Researcher: The site on the putative N-acetyltransferase YjaB mixes exposed strand backbone, greasy and aromatic patches, and charged loops. How can a minibinder cover the nonpolar surface while satisfying the polar groups it buries?

The target is MNGVELRPCAGAGEWPRLVEVWRSAVEATHDFLAAGDITYYEQRIISDYLPQLDVTVAVSGDGARIVGFSGLADGKLEMLFVDARQRGGGVGSALLRDALAKIPGLLVDVNEQNPQAVEFYRRKGFRTIGRSATDGDGRPFPLLHLAAGDSGEGDRDGR

The starting binder is MLELVREREVERDGFRYSQVLSLWEDDEGNRGFQFEEFLIDKDEDGEEEYLPLSFMNLRLVER

The predicted pose of the binder on its target:
Amino acid sequence: MNGVELRPCAGAGEWPRLVEVWRSAVEATHDFLAAGDITYYEQRIISDYLPQLDVTVAVSGDGARIVGFSGLADGKLEMLFVDARQRGGGVGSALLRDALAKIPGLLVDVNEQNPQAVEFYRRKGFRTIGRSATDGDGRPFPLLHLAAGDSGEGDRDGR
Amino acid sequence: MLELVREREVERDGFRYSQVLSLWEDDEGNRGFQFEEFLIDKDEDGEEEYLPLSFMNLRLVER
């Protein structure tokens, strides 16, 4: 690790910083997400998502600053974000590796129309176990359901 | 309907990124939001390697 430490989130007191990390990542999309929409999503992440997640944070080497986080629920990766200023440091890979170590059959849902994401997870040993075209209310929300295997991909990349 | 809104490679401060964002909103104000972002780098053999930066699927029912 290049000076990044992973630990459990300390609690709701850290959530404002997690939202800052999230915001740094999505601000590059401002050309089609209006500021009011970003604020709306921020509020819903705090109210609807973070309370339900098992959150791991990535902390800079001096321990002063959270630079990334992941959120797991029910064996599934629900959120992963790296602060936009922490590029090329391997933080996202470290968070994913940690999730895989905790949950060998880790689940992830990806947009079926995003072949780059599908290929990324396939290279990490995930395989498609299902597909859904709608959510629980019948609204269109097409996802491929991927599950990590115990093929040893984590052993090969892990130390 | 979940609409693919943006799919692009972006260069910022010397780094390359792959970004995919999908949104929908119905007449009742319900929303879907999916975001996937990777850093595009090179592995030890010089081949392109995607490193994860952002991932989220968000479903919001308006109140």

Modeller: Its fourth strand pairs with target L80 and V82, while its side chains reach surrounding helices and loops. All structures and binding effects here are predictions, not measurements, and may be mistaken. Each variant is compared with the parent, the best design so far.

Researcher: What does R6->K do? Binder R6 forms a salt bridge with target D31 and rests on F32.

Modeller: The variant is level with the parent by the score. Lysine keeps the F32 contact without the bridge, which suggests that this charge pair matters little.

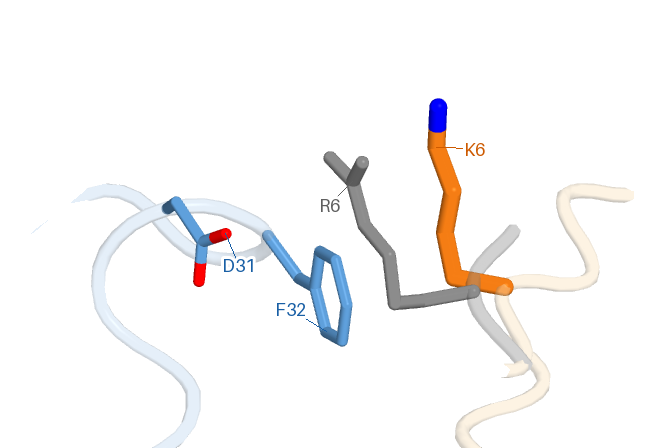
R6->K beside target D31 and F32, with the old side chain gray, the new one orange and target residues blue. In every panel, a dashed line is a polar contact in that particular model; only those that persist from model to model count as bonds in the text.

Researcher: What about M1->F + F15->S + L21->F + L53->F? M1 has no stable contact, F15 lies on target R87, L21 on target F32, and L53 pairs with target V82.

Modeller: By the score, they are even. Binder F21 adds target L33 and binder F53 adds target Q86, while S15 only grazes R87. The backbone pairing survives; gains and losses may cancel.

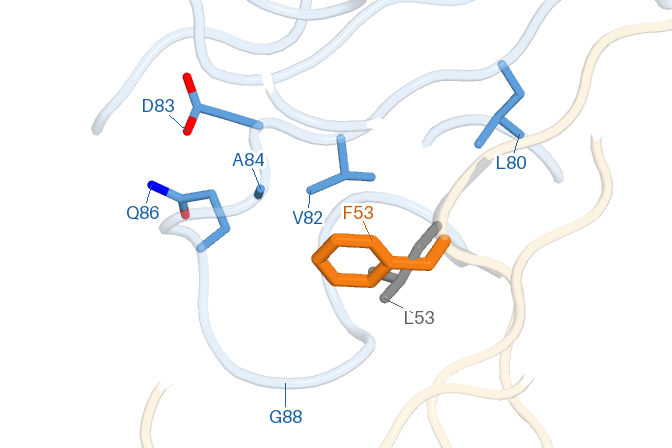
L53->F near target V82, A84 and Q86.

Researcher: And E37->P + F55->S? E37 brushes target A25. F55 sits against target L77, E78, M79, V108 and D109, and pairs with L80.

Modeller: That is far inferior by the score, with no reliable binding arrangement predicted. Proline could disrupt the binder's third strand, and serine could leave a cavity, but their effects cannot be separated.

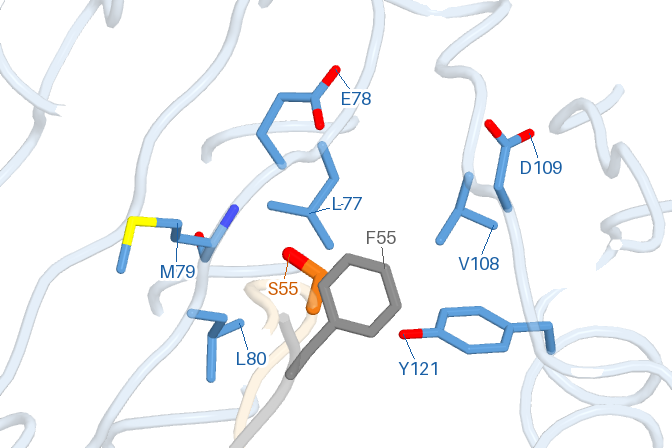
F55->S, overlaid on the parent's pose, among target L77, L80 and V108.

Researcher: Take E37->Q + F55->L + N57->D + V61->Y. N57 hydrogen-bonds to target D109's backbone and touches F141; V61 skims target R44.

Modeller: The result is comparable by the score. Binder L55 keeps the pairing and contacts target L77 and Y121, so a ring seems dispensable in this combination. Binder D57 bridges to target K76 but approaches the like-charged D109.

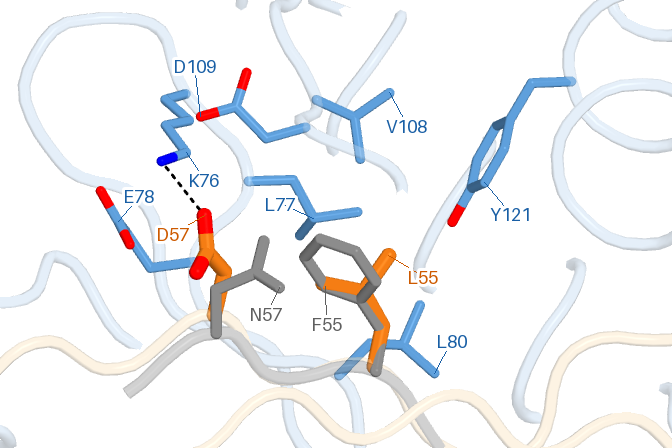
F55->L + N57->D near target K76, L77, D109 and Y121.

Researcher: How does L60->F fare? L60 rests against target Y40, Y41 and R44.

Modeller: It is superior by the score and becomes the parent. The ring keeps those neighbours and reaches target I45 and Y49, probably filling this tyrosine-lined patch more fully.

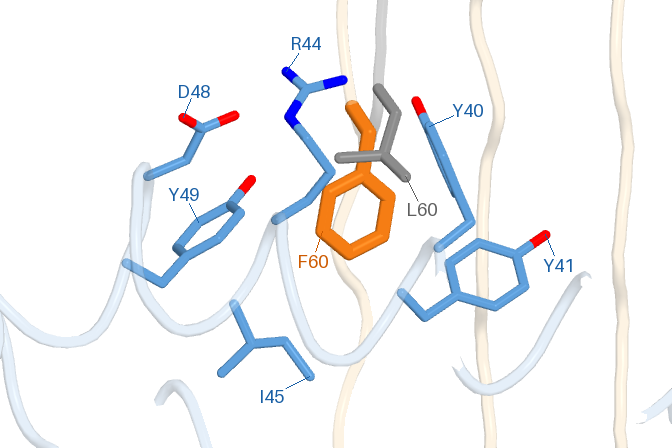
L60->F among target Y40, Y41, R44, I45 and Y49.

Researcher: What of E36->L, where the glutamate lightly touches target V110, N114 and A117?

Modeller: By the score, it is inferior. Leucine finds no firm packing, and binder R31 loses target Y40 and Y41. Added grease apparently earns nothing here, though the cause is uncertain.

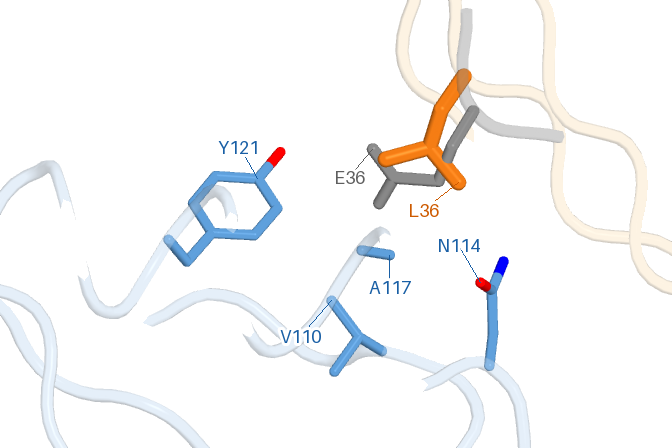
E36->L beside target V110, N114 and A117.

Researcher: Consider P52->V. The proline nestles against target G92, S93 and F120.

Modeller: This variant is far inferior by the score. Valine trades S93 for target L80, which hardly explains so large a drop. Perhaps branching next to the backbone fits badly here.

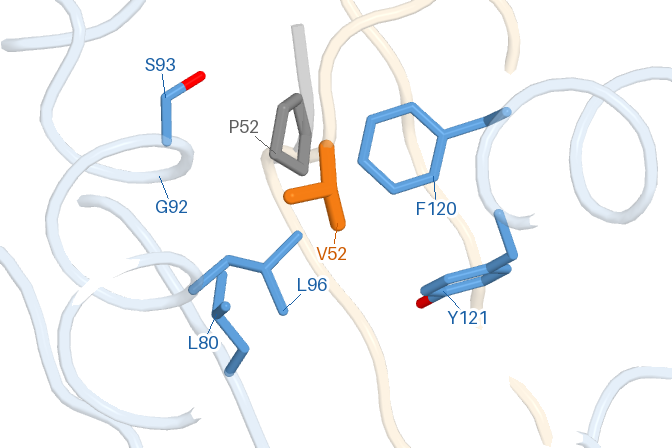
P52->V near target L80, G92, S93 and F120.

Researcher: What happens with L39->A? L39 just grazes target G88.

Modeller: The two are equivalent by the score. Alanine makes no lasting contact, so the leucine was probably contributing little.

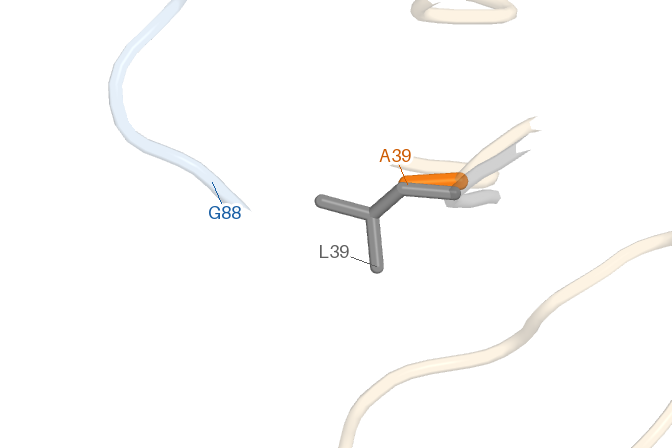
L39->A beside target G88.

Researcher: And L4->I, at a residue faintly touching target F32?

Modeller: Isoleucine is on a par by the score. It loses that touch, which seems marginal.

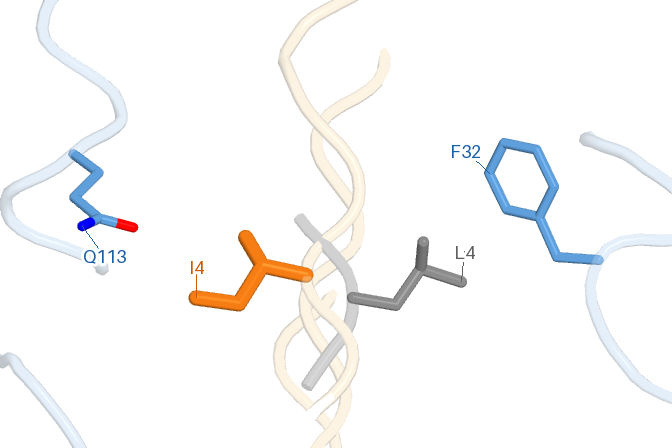
L4->I near target F32 and Q113.

Researcher: How about F60->N? The ring spans target Y40, Y41, R44, I45 and Y49.

Modeller: By the score, asparagine is far inferior. It retains only Y40, and a new hydrogen bond there apparently cannot replace broad nonpolar coverage. That fits phenylalanine's advantage over leucine.

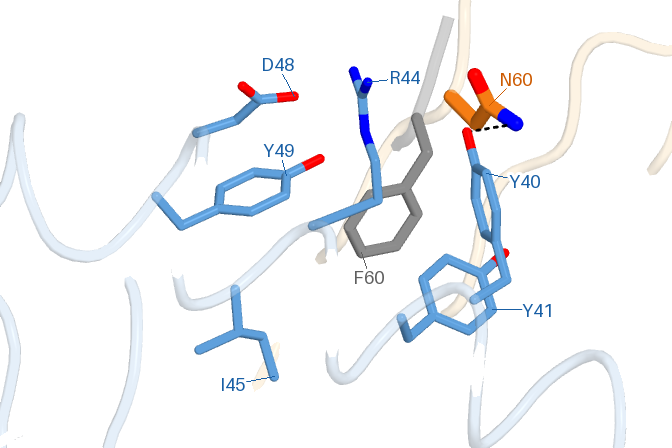
F60->N among target Y40, Y41, I45 and Y49.

Researcher: Consider F33->M + F55->H. F33 contacts target W22, V26, L33 and Y41; F55 lies along target L77 to L80 and against V108.

Modeller: The pair is superior by the score and is carried forward. Binder M33 keeps W22 and Y41. Binder H55 preserves the pairing, packs against L77 and V108, and hydrogen-bonds to L77's backbone. A polar ring may suit that strand edge, but either mutation could be responsible.

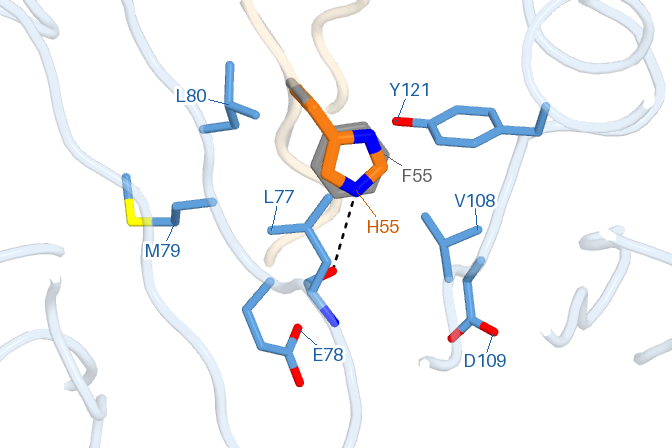
F55->H beside target L77, L80 and V108.

Researcher: What about L51->Q + P52->L + H55->Y + V61->E? L51 brushes target S93, P52 meets target G92, S93 and F120, H55 bonds to target L77, and V61's backbone to target R44.

Modeller: Together they are far inferior by the score, and the binder shifts position. Binder E61 gains a salt bridge with R44, while Y55 swaps the L77 bond for one to target D109's backbone. The bulkier ring might force the shift, but nothing isolates it.

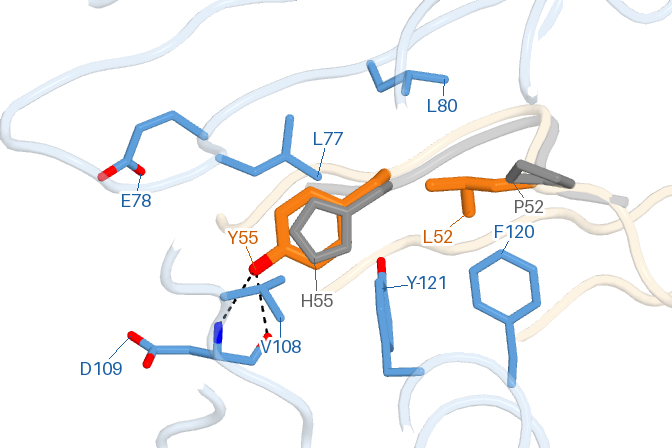
H55->Y + P52->L near target L77, L80, D109 and F120.

Researcher: And P52->L alone, replacing that same proline against target G92, S93 and F120?

Modeller: It ties with the parent by the score. Leucine contacts target L80 and F120, and binder H55 gains a hydrogen bond to target Y121. Proline is therefore replaceable, and the previous drop probably needed the other mutations. Unlike valine, tested in an earlier parent, leucine branches farther from the backbone.

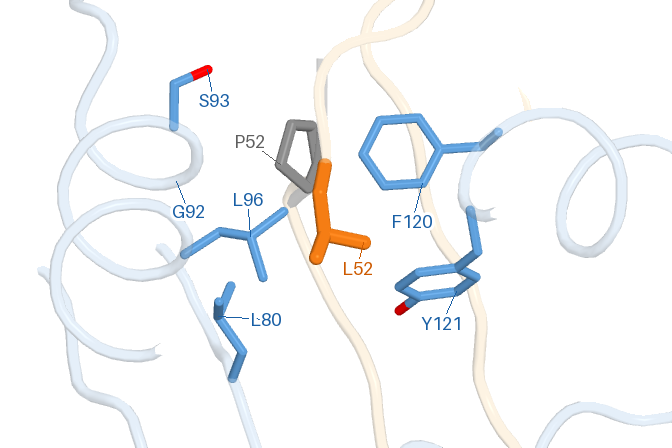
P52->L near target L80, F120 and Y121.

Researcher: Take V5->T + F15->R + L39->R + P52->Q. V5 and F15 have no stable contacts now, L39 skims target G88, and P52 sits as before.

Modeller: This combination is superior by the score, making it the parent. Binder Q52 lies against target L80 and F120 and hydrogen-bonds to Y121, as H55 also does. Binder R39 bonds to target R87's backbone, while T5 and R15 touch little or nothing. The new hydrogen bonds plausibly help, though no single mutation can claim the gain.

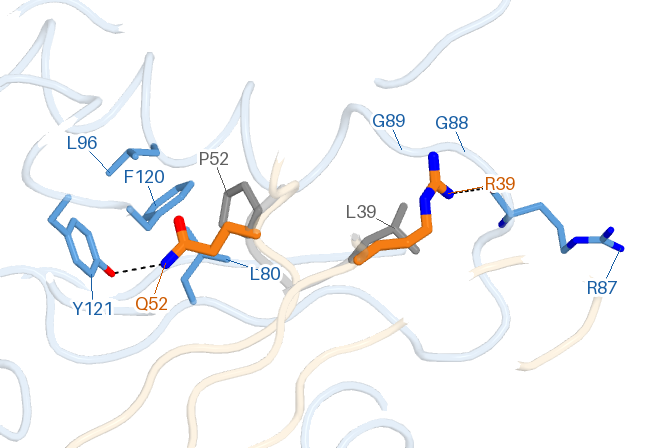
P52->Q + L39->R near target L80, R87, F120 and Y121.

Researcher: What does R31->L do? Binder R31 lies against target Y40 and Y41.

Modeller: Leucine is inferior by the score, despite touching both tyrosines. Arginine's positive charge may suit their rings and nearby target D37, but the contacts leave this unresolved.

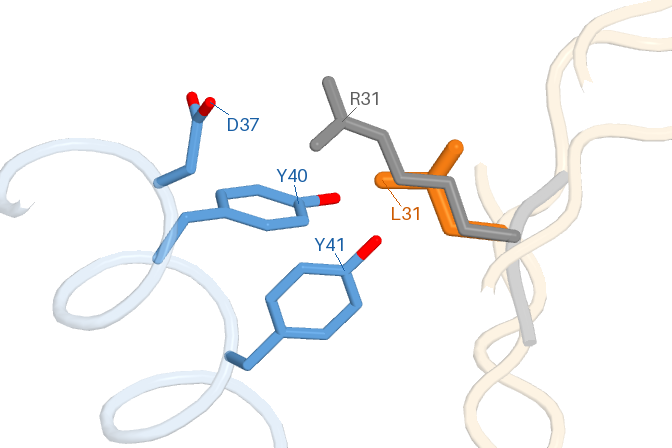
R31->L beside target D37, Y40 and Y41.

Researcher: And E48->R, where the glutamate has no persistent target contact?

Modeller: By the score, nothing much changes. Arginine finds no partner either, presumably why the charge reversal is tolerated.

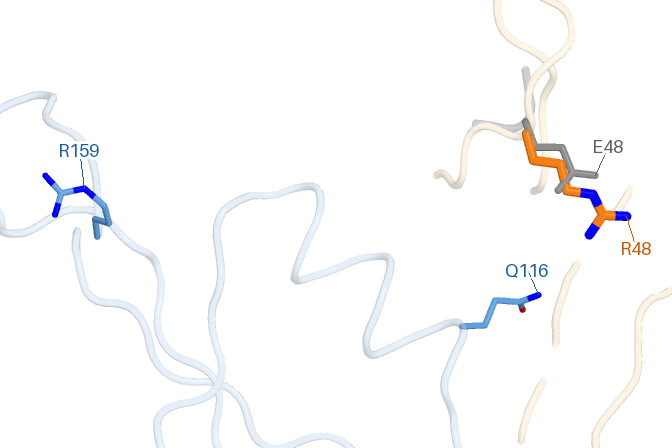
E48->R with target Q116 and R159.

Researcher: What of F35->L + R59->K? F35 covers target A25, V26, T29 and F81. R59 hydrogen-bonds to target Y49 through its own backbone, and to target D137's backbone.

Modeller: The variant is level by the score. Binder L35 loses A25 and K59 loses D137; the retained packing and Y49 bond seem sufficient.

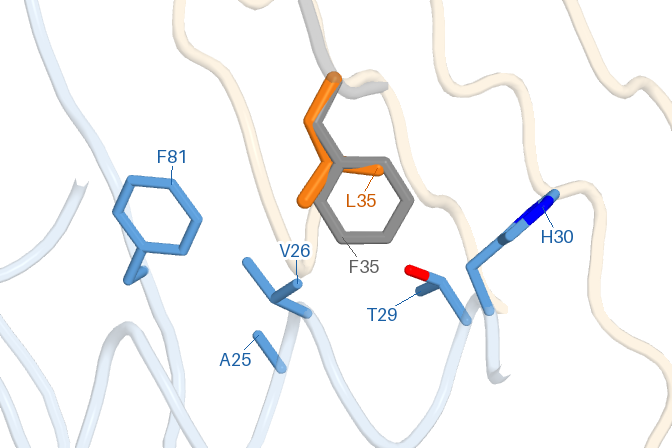
F35->L among target A25, V26, T29 and F81.

Researcher: Which design comes out best overall?

Modeller: The one carrying V5->T + F15->R + F33->M + L39->R + P52->Q + F55->H + L60->F. It is far superior to the start by the score, with a confidently predicted interface.

Its sequence is MLELTREREVERDGRRYSQVLSLWEDDEGNRGMQFEEFRIDKDEDGEEEYLQLSHMNLRFVER

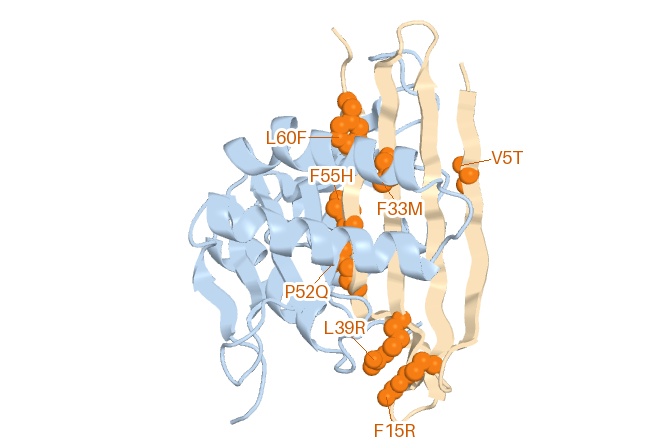
The final complex, with the target pale blue, the binder pale orange and side chains changed from the start as orange spheres.

Researcher: So what does this target want from a binder?

Modeller: The predictions favor a strand whose positions 53 and 55 pair with target V82 and L80. The clearest side-chain preference is a large aromatic at binder 60, against target Y41, I45 and Y49. Arginine at 31 and glutamate at 36 both outperform leucine, while nonpolar residues at 33 and 35 cover target W22, V26 and F81.

With less certainty, since they arrive in combinations, the predictions favor side chains that both pack and hydrogen-bond: histidine at 55 by target L77 and glutamine at 52 by target F120 and Y121. Arginine at 39, reaching target R87's backbone, has similar support. Binder positions 4, 6 and 48 tolerate the changes tried. Avoid a small polar residue at 60 and valine at 52, and be wary of proline at 37 and serine or tyrosine at 55, each seen only alongside other mutations.